Our target is the bacterial DNA repair protein Rad52.

The target sequence: MTPKNNKQERLLKRPFPIGSVSFRKGPGGSKELAYITARDVMQRLDEVFGVDGWSDKYEFIGGRMMCNLTCNFGGTLVSKADGADDSQIEGAKGGISDALKRAAVKFGIGRYLYHPGAFNGRQPSAWATPEGYDKMMVERDKASDEEFREGLGK

The starting minibinder: MEEFKKLELTEEESLEKLKEIVSKYKKIKGIEELKEMLENATVEIFVRENEDGKEEVIASVTNEKNIATVYLEGDKIKSVEIEPKEEVYGR

Predicted complex (target, then binder):
């Protein structure tokens, strides 16, 4: 069962504080790519599911480290998997961290970082900050409440 | 290459600045939808000087339903990208 009205989904997808976000050079060297660490991912998983509400399992398949991440949505277990890049050169540590982060994106964690407009250089757009995101969620909840009350008054 | 910096403009100033630039265009993909968004939107403007000494500008535009990113060189629009917030957040 997926989360109803997506409280857990909103927490999973919530942007990270700017101090938690790191930058590296992208292809061609002129564009910076924002990223978070595997520790940031685990901290988010703990926050949303509790330390005992998620698990990860790793398997080396076809030259790639694969992570199968399982999360407990109120008694319903959901699993999503992804693997490290082919270019992993840091051994098991690098592959495990990368695979976990990629699997977590499938649950929404850090997914906003893949949108090209999230960061303008190293400057986050307002919607890509915790504060801006939270404000938008409050505004959306008010609009949804208005739509519901209008339906009642039909 | 310099870092982008957010212009120290009020929300109203940022919105009006972008509206003026956009009003000059008819044929850029997404321009009419962007004009509609700007009727009720929040705008942030980020600038830096590129390697050629020209001003690179990114305008981040949000309204209730959509997020737009406008890439400019000076006040010349290079491209407009508009996505529903649902596509960005998966909601």

Every structure and every effect on binding described here was predicted by computation, not measured.

When we introduced T69H into the starting design, our first parent, what we saw was much looser predicted binding. The binder's Thr69, on its third strand, had rested against the target's Gly117. With histidine there, no reliable complex emerged. Glycine lets a partner come very close, so perhaps there was no room for a ring. We kept threonine.

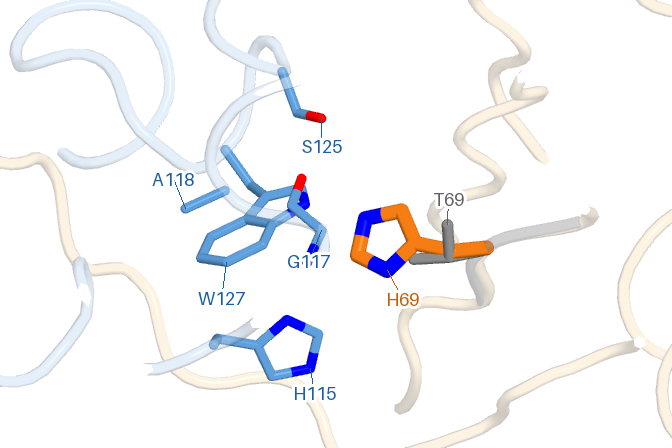
T69H overlaid on the parent's pose near target His115, Gly117 and Trp127, with the old side chain gray, the new one orange and target residues blue. Each close-up shows one of several predicted models, with close polar atoms joined by dashes; the description keeps to bonds found in a majority of the models.

Predicted binding with E3I worsened sharply. Glu3, in the binder's opening loop, had formed a salt bridge with the target's Arg122, though it also lay near the like-charged target Glu32. Isoleucine cannot pair with a charge, which may be why this variant found no dependable placement. The parent stayed.

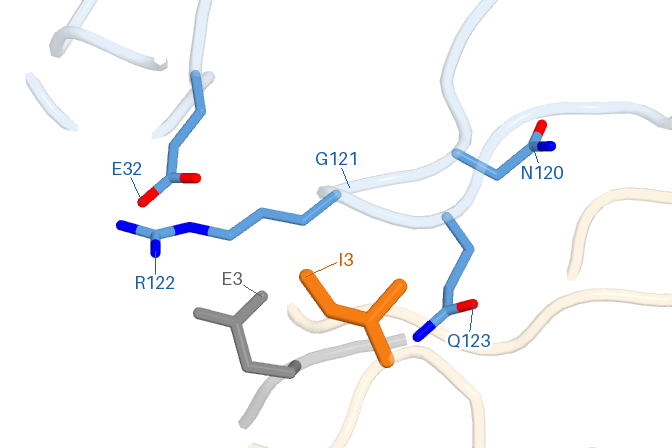
E3I overlaid on the parent's pose, with target Glu32 and Arg122.

For the K85I+R91G variant, binding to the target was predicted to improve. In the binder's third helix, Ile85 lay against the target's Met136 as lysine had, a natural pairing of nonpolar side chains. At the binder's tail, Arg91 had sat near the target's Arg140, positive beside positive, whereas Gly91 just grazed target Lys13.

Elsewhere, binder Glu11 gained a salt bridge to target Lys135, and the backbone of binder Glu64 a hydrogen bond to target Arg140. Binder Tyr89 traded its backbone hydrogen bond to target Lys13 for packing. Relief of repulsion was a plausible cause, but this step alone could not separate the two edits. Both went into the new parent.

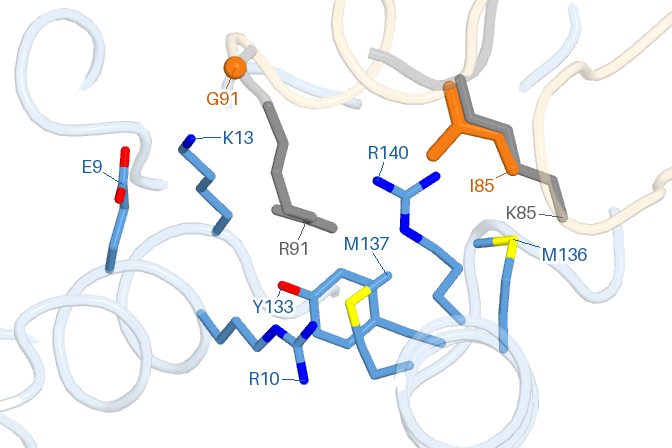
K85I+R91G, with target Lys13, Met136 and Arg140.

The G90R variant was compared with that parent, and its predicted binding was judged far worse. The binder's Gly90, in the tail, had made a backbone hydrogen bond to the target's Lys13. Arginine left us without a trustworthy pose. It may have restricted a backbone that needed glycine's freedom, or brought unwelcome charge to a positive patch. Glycine stayed.

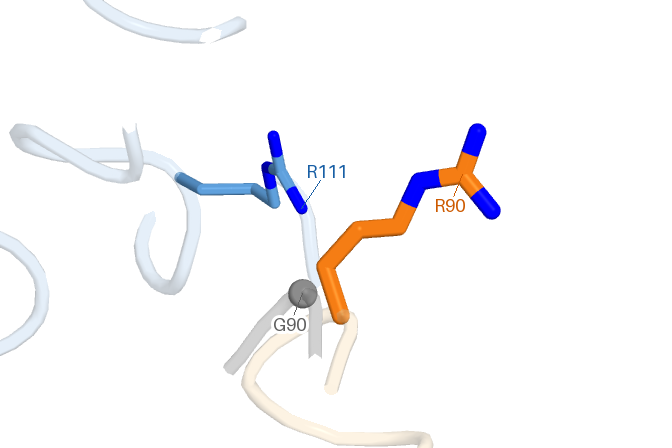
G90R, with target Arg111.

G91R likely disfavored complex formation, according to the prediction. Where the binder's Gly91 had brushed target Lys13, the restored arginine brushed target Arg111, again meeting its own charge. Because Ile85 was still present, this step isolated position 91 and supported glycine there, while leaving the value of Ile85 open. We kept the parent.

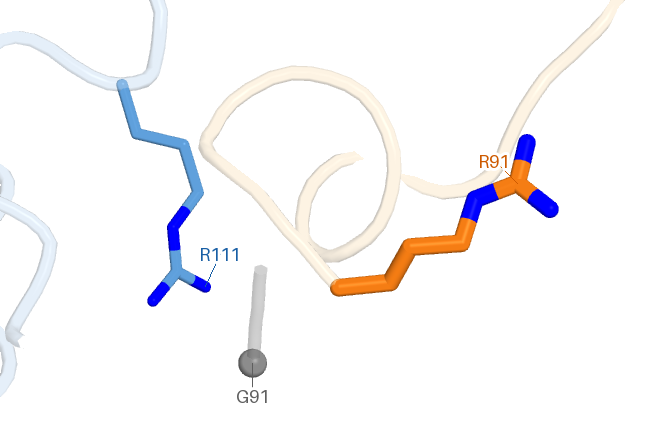
G91R near target Arg111, with the parent overlaid on the variant's pose.

When we introduced E3N, the model gave us looser binding. In this parent, the binder's Glu3 packed against target Arg122, still near target Glu32 but without the salt bridge. Asparagine, shorter and neutral, held no lasting contact.

Binder Phe4 lost target Asn120, binder Phe46 lost target Gln123, and the salt bridge from binder Glu11 disappeared. New contacts, including binder Tyr89 against target Pro15, apparently did not compensate. Polarity alone seemed no substitute for glutamate, which we retained.

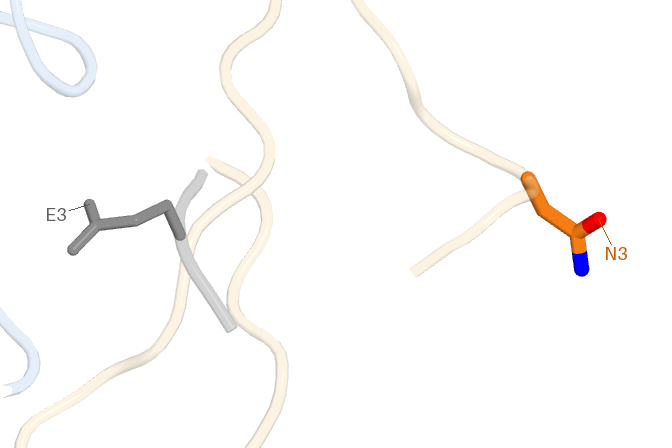
E3N with the parent overlaid on the variant's pose, and no target residue near enough to draw.

Modelled binding with F4E worsened. The binder's Phe4, in the same loop, had leaned on the target's Asn120, and glutamate found no steady partner. Binder Ile58 also lost its contact with that asparagine, and the Glu11 salt bridge went, although binder Glu87 gained a backbone hydrogen bond to target Arg111. A ring presumably covered this part of the target better than a charge that prefers water. Phe4 stayed.

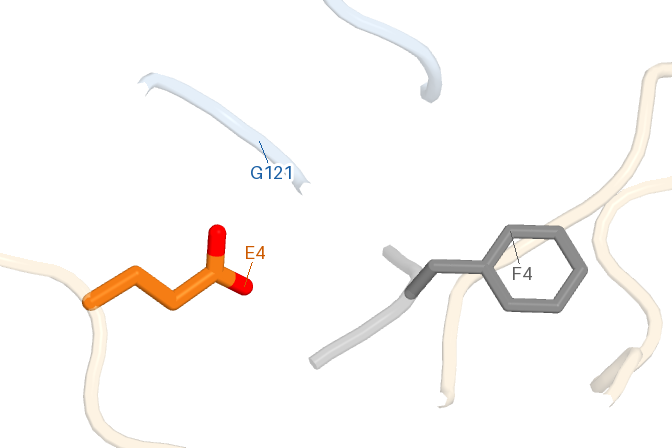
F4E near target Gly121, with the parent overlaid on the variant's pose.

For the E44N variant, predicted binding deteriorated severely. Glu44, on the binder's first strand, had packed against the target's Ala126 and hydrogen bonded to its backbone. With asparagine, the complex could not be placed with confidence. Being one carbon shorter and uncharged, it may have been unable to make that bond. We left the edit behind.

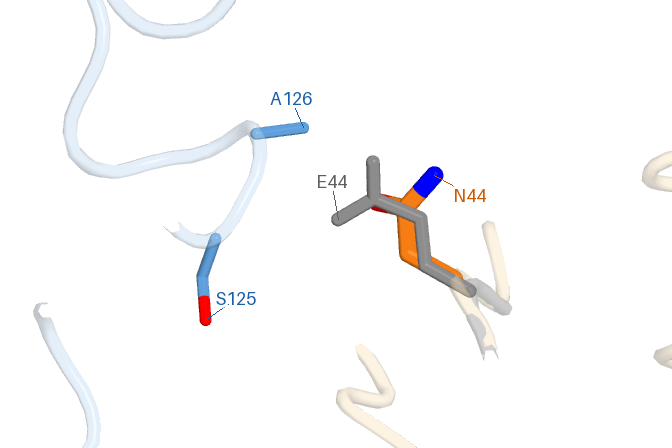
E44N overlaid on the parent's pose, with target Ser125 and Ala126.

We compared F46Y+E83Y with the parent, and its computed binding was judged worse. On the binder's first strand, Tyr46 lay against target Asn120 and Gln123 just as phenylalanine had. On the fourth strand, Tyr83 replaced glutamate's hydrogen bond to target His115 with packing. The binder's Glu11 salt bridge was lost, as was the contact of its Tyr89 with target Tyr112. We could not assign the cost to either edit, and neither was kept.

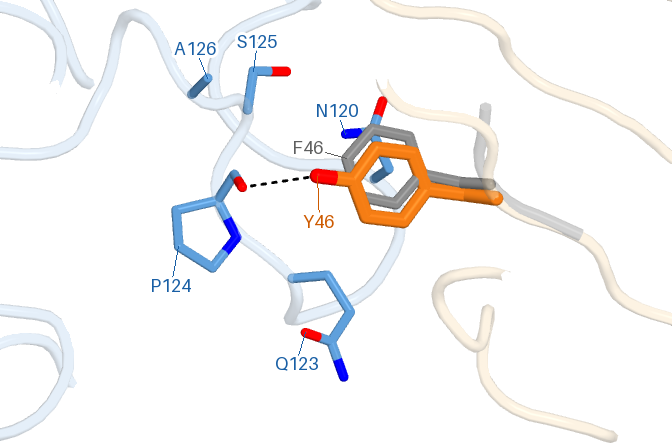
F46Y from the double edit, with target Asn120, Gln123 and Ala126.

E3Y was predicted to disfavor complex formation. Tyrosine gave up the contact of the binder's Glu3 with target Arg122 and settled on nothing else. The losses at binder Phe4, Glu11 and Phe46 repeated those seen with asparagine, despite a new hydrogen bond from binder Arg48 to the backbone of target Phe119. Branched, polar and aromatic replacements had now all fallen short, suggesting that the negative charge helped position this loop. Glutamate remained.

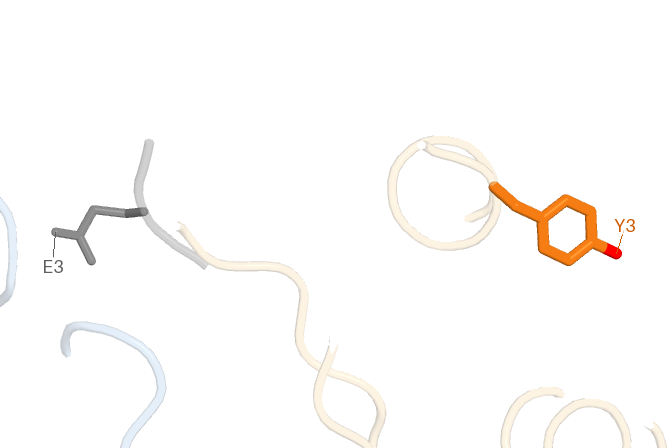
E3Y with the parent overlaid on the variant's pose, and no target residue within drawing range.

When we introduced K5L, we saw far looser predicted binding. Lys5, also in the binder's opening loop, had no persistent contact with the target, yet leucine left no credible pose. The contacts did not explain this, and we stayed with lysine.

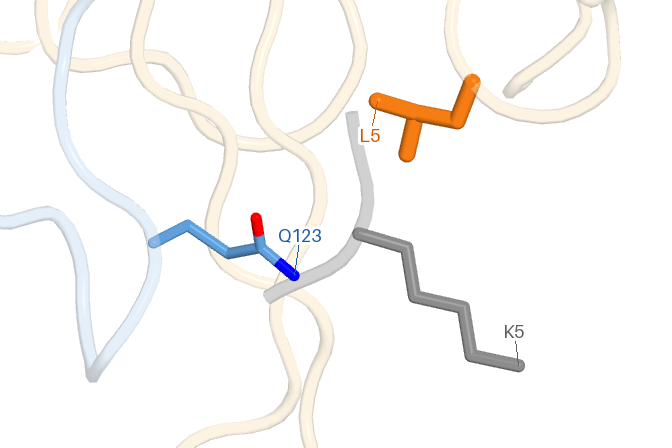
K5L overlaid on the parent's pose, with target Gln123.

Computed binding with E83Q improved. The binder's Glu83 had hydrogen bonded to the target's His115, while glutamine only skimmed it in this model, so the contacts offered no clear reason. Glutamine keeps the same reach and can still hydrogen bond, and perhaps a neutral amide was easier to shield from water at this edge. This variant became the parent.

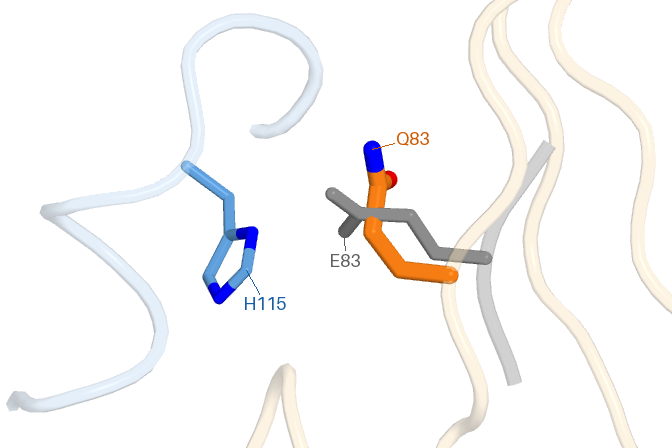
E83Q, with target His115.

For the V88I variant, binding was predicted to deteriorate greatly. Val88, in the binder's third helix, had nestled against the target's Tyr112, His115 and Trp127, and isoleucine touched the same residues. Since the partners were unchanged, we could only infer that valine already filled the space among these rings and an extra methyl group crowded it. Valine stayed.

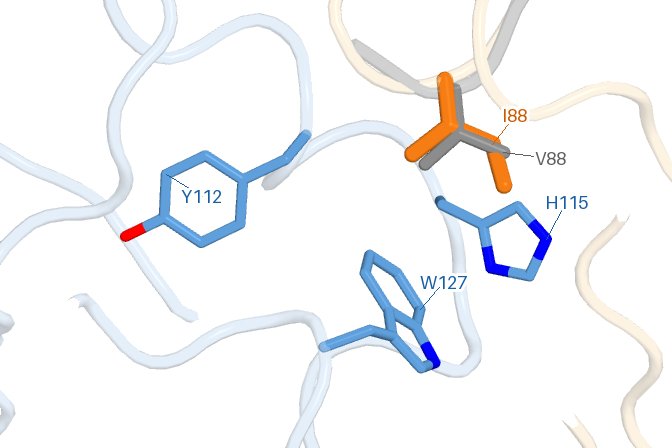
V88I, with target Tyr112, His115 and Trp127.

The T62F variant was set against the parent, and its predicted binding was judged better. On the binder's second strand, Thr62 had touched only the target's Trp127. Phenylalanine kept that contact and extended to target Ala126 and Met136, as though a broad ring had covered nonpolar surface that threonine left open.

Binder Thr42 also gained a hydrogen bond to target Lys135, and binder Glu64 packed against target Glu139, while binder Phe4 lost a backbone hydrogen bond to target Gln123. We carried Phe62 into the new parent.

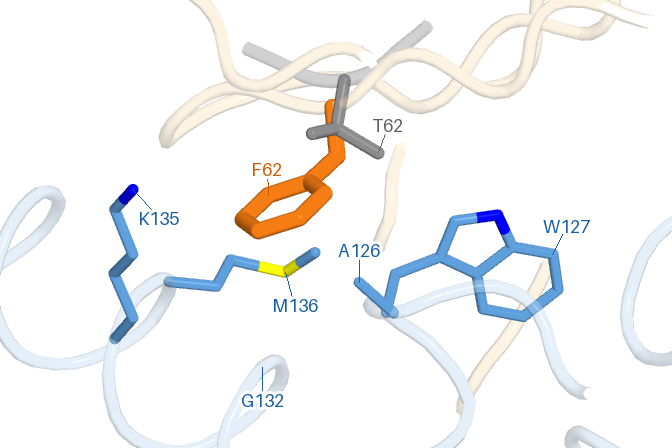
T62F, with target Ala126, Trp127, Lys135 and Met136.

F62L likely disfavored complex formation in the model. Leucine still reached target Trp127 and Met136 but lost Ala126. The new contacts of binder Thr42 and Glu64 vanished, along with the Glu11 salt bridge, although binder Glu3 regained target Arg122. Being nonpolar was apparently not enough, and the ring's size and flatness seemed to matter. We kept phenylalanine.

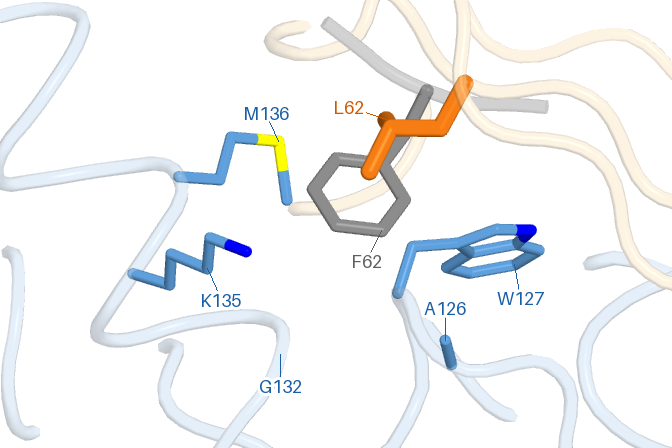
F62L, with target Ala126, Trp127 and Met136.

The best design overall carried T62F+E83Q+K85I+R91G. Its predicted binding was far better than that of the starting design, and its interface was modelled with confidence.

The final sequence: MEEFKKLELTEEESLEKLKEIVSKYKKIKGIEELKEMLENATVEIFVRENEDGKEEVIASVFNEKNIATVYLEGDKIKSVEIQPIEEVYGG

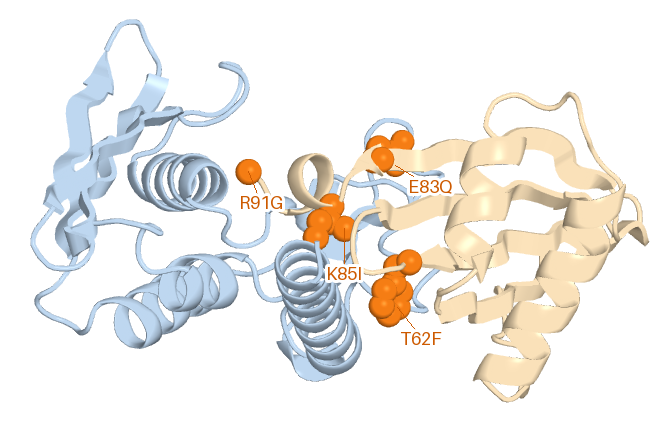
The whole final complex, with the target pale blue, the binder pale orange and the side chains that differ from the start as orange spheres.

So what does this target want from a binder? The predictions favored close nonpolar packing around its Trp127 and Met136. That meant an aromatic ring at binder position 62, supported by Ile67 and Ile85, and nothing larger than valine at 88. Binder Tyr89, which we never varied, spanned this patch and hydrogen bonded to the backbone of target Trp127. Around target Asn120, the favored design placed the binder's Phe4, Phe46 and Ile58.

Among the polar positions, the predictions preferred glutamate at binder position 44, reaching the backbone of target Ala126, and glutamine at 83, which did hydrogen bond to target His115 in the final model. Binder Glu11 and Glu86 formed salt bridges with target Lys135 and Arg140, though neither was tested directly.

The predictions argued against arginine at binder positions 90 and 91, where glycines suited the positive target surface, and against replacing the small Thr69 with histidine. They also favored leaving the binder's Glu3 and Lys5 alone, even though neither held a steady target contact in the final model.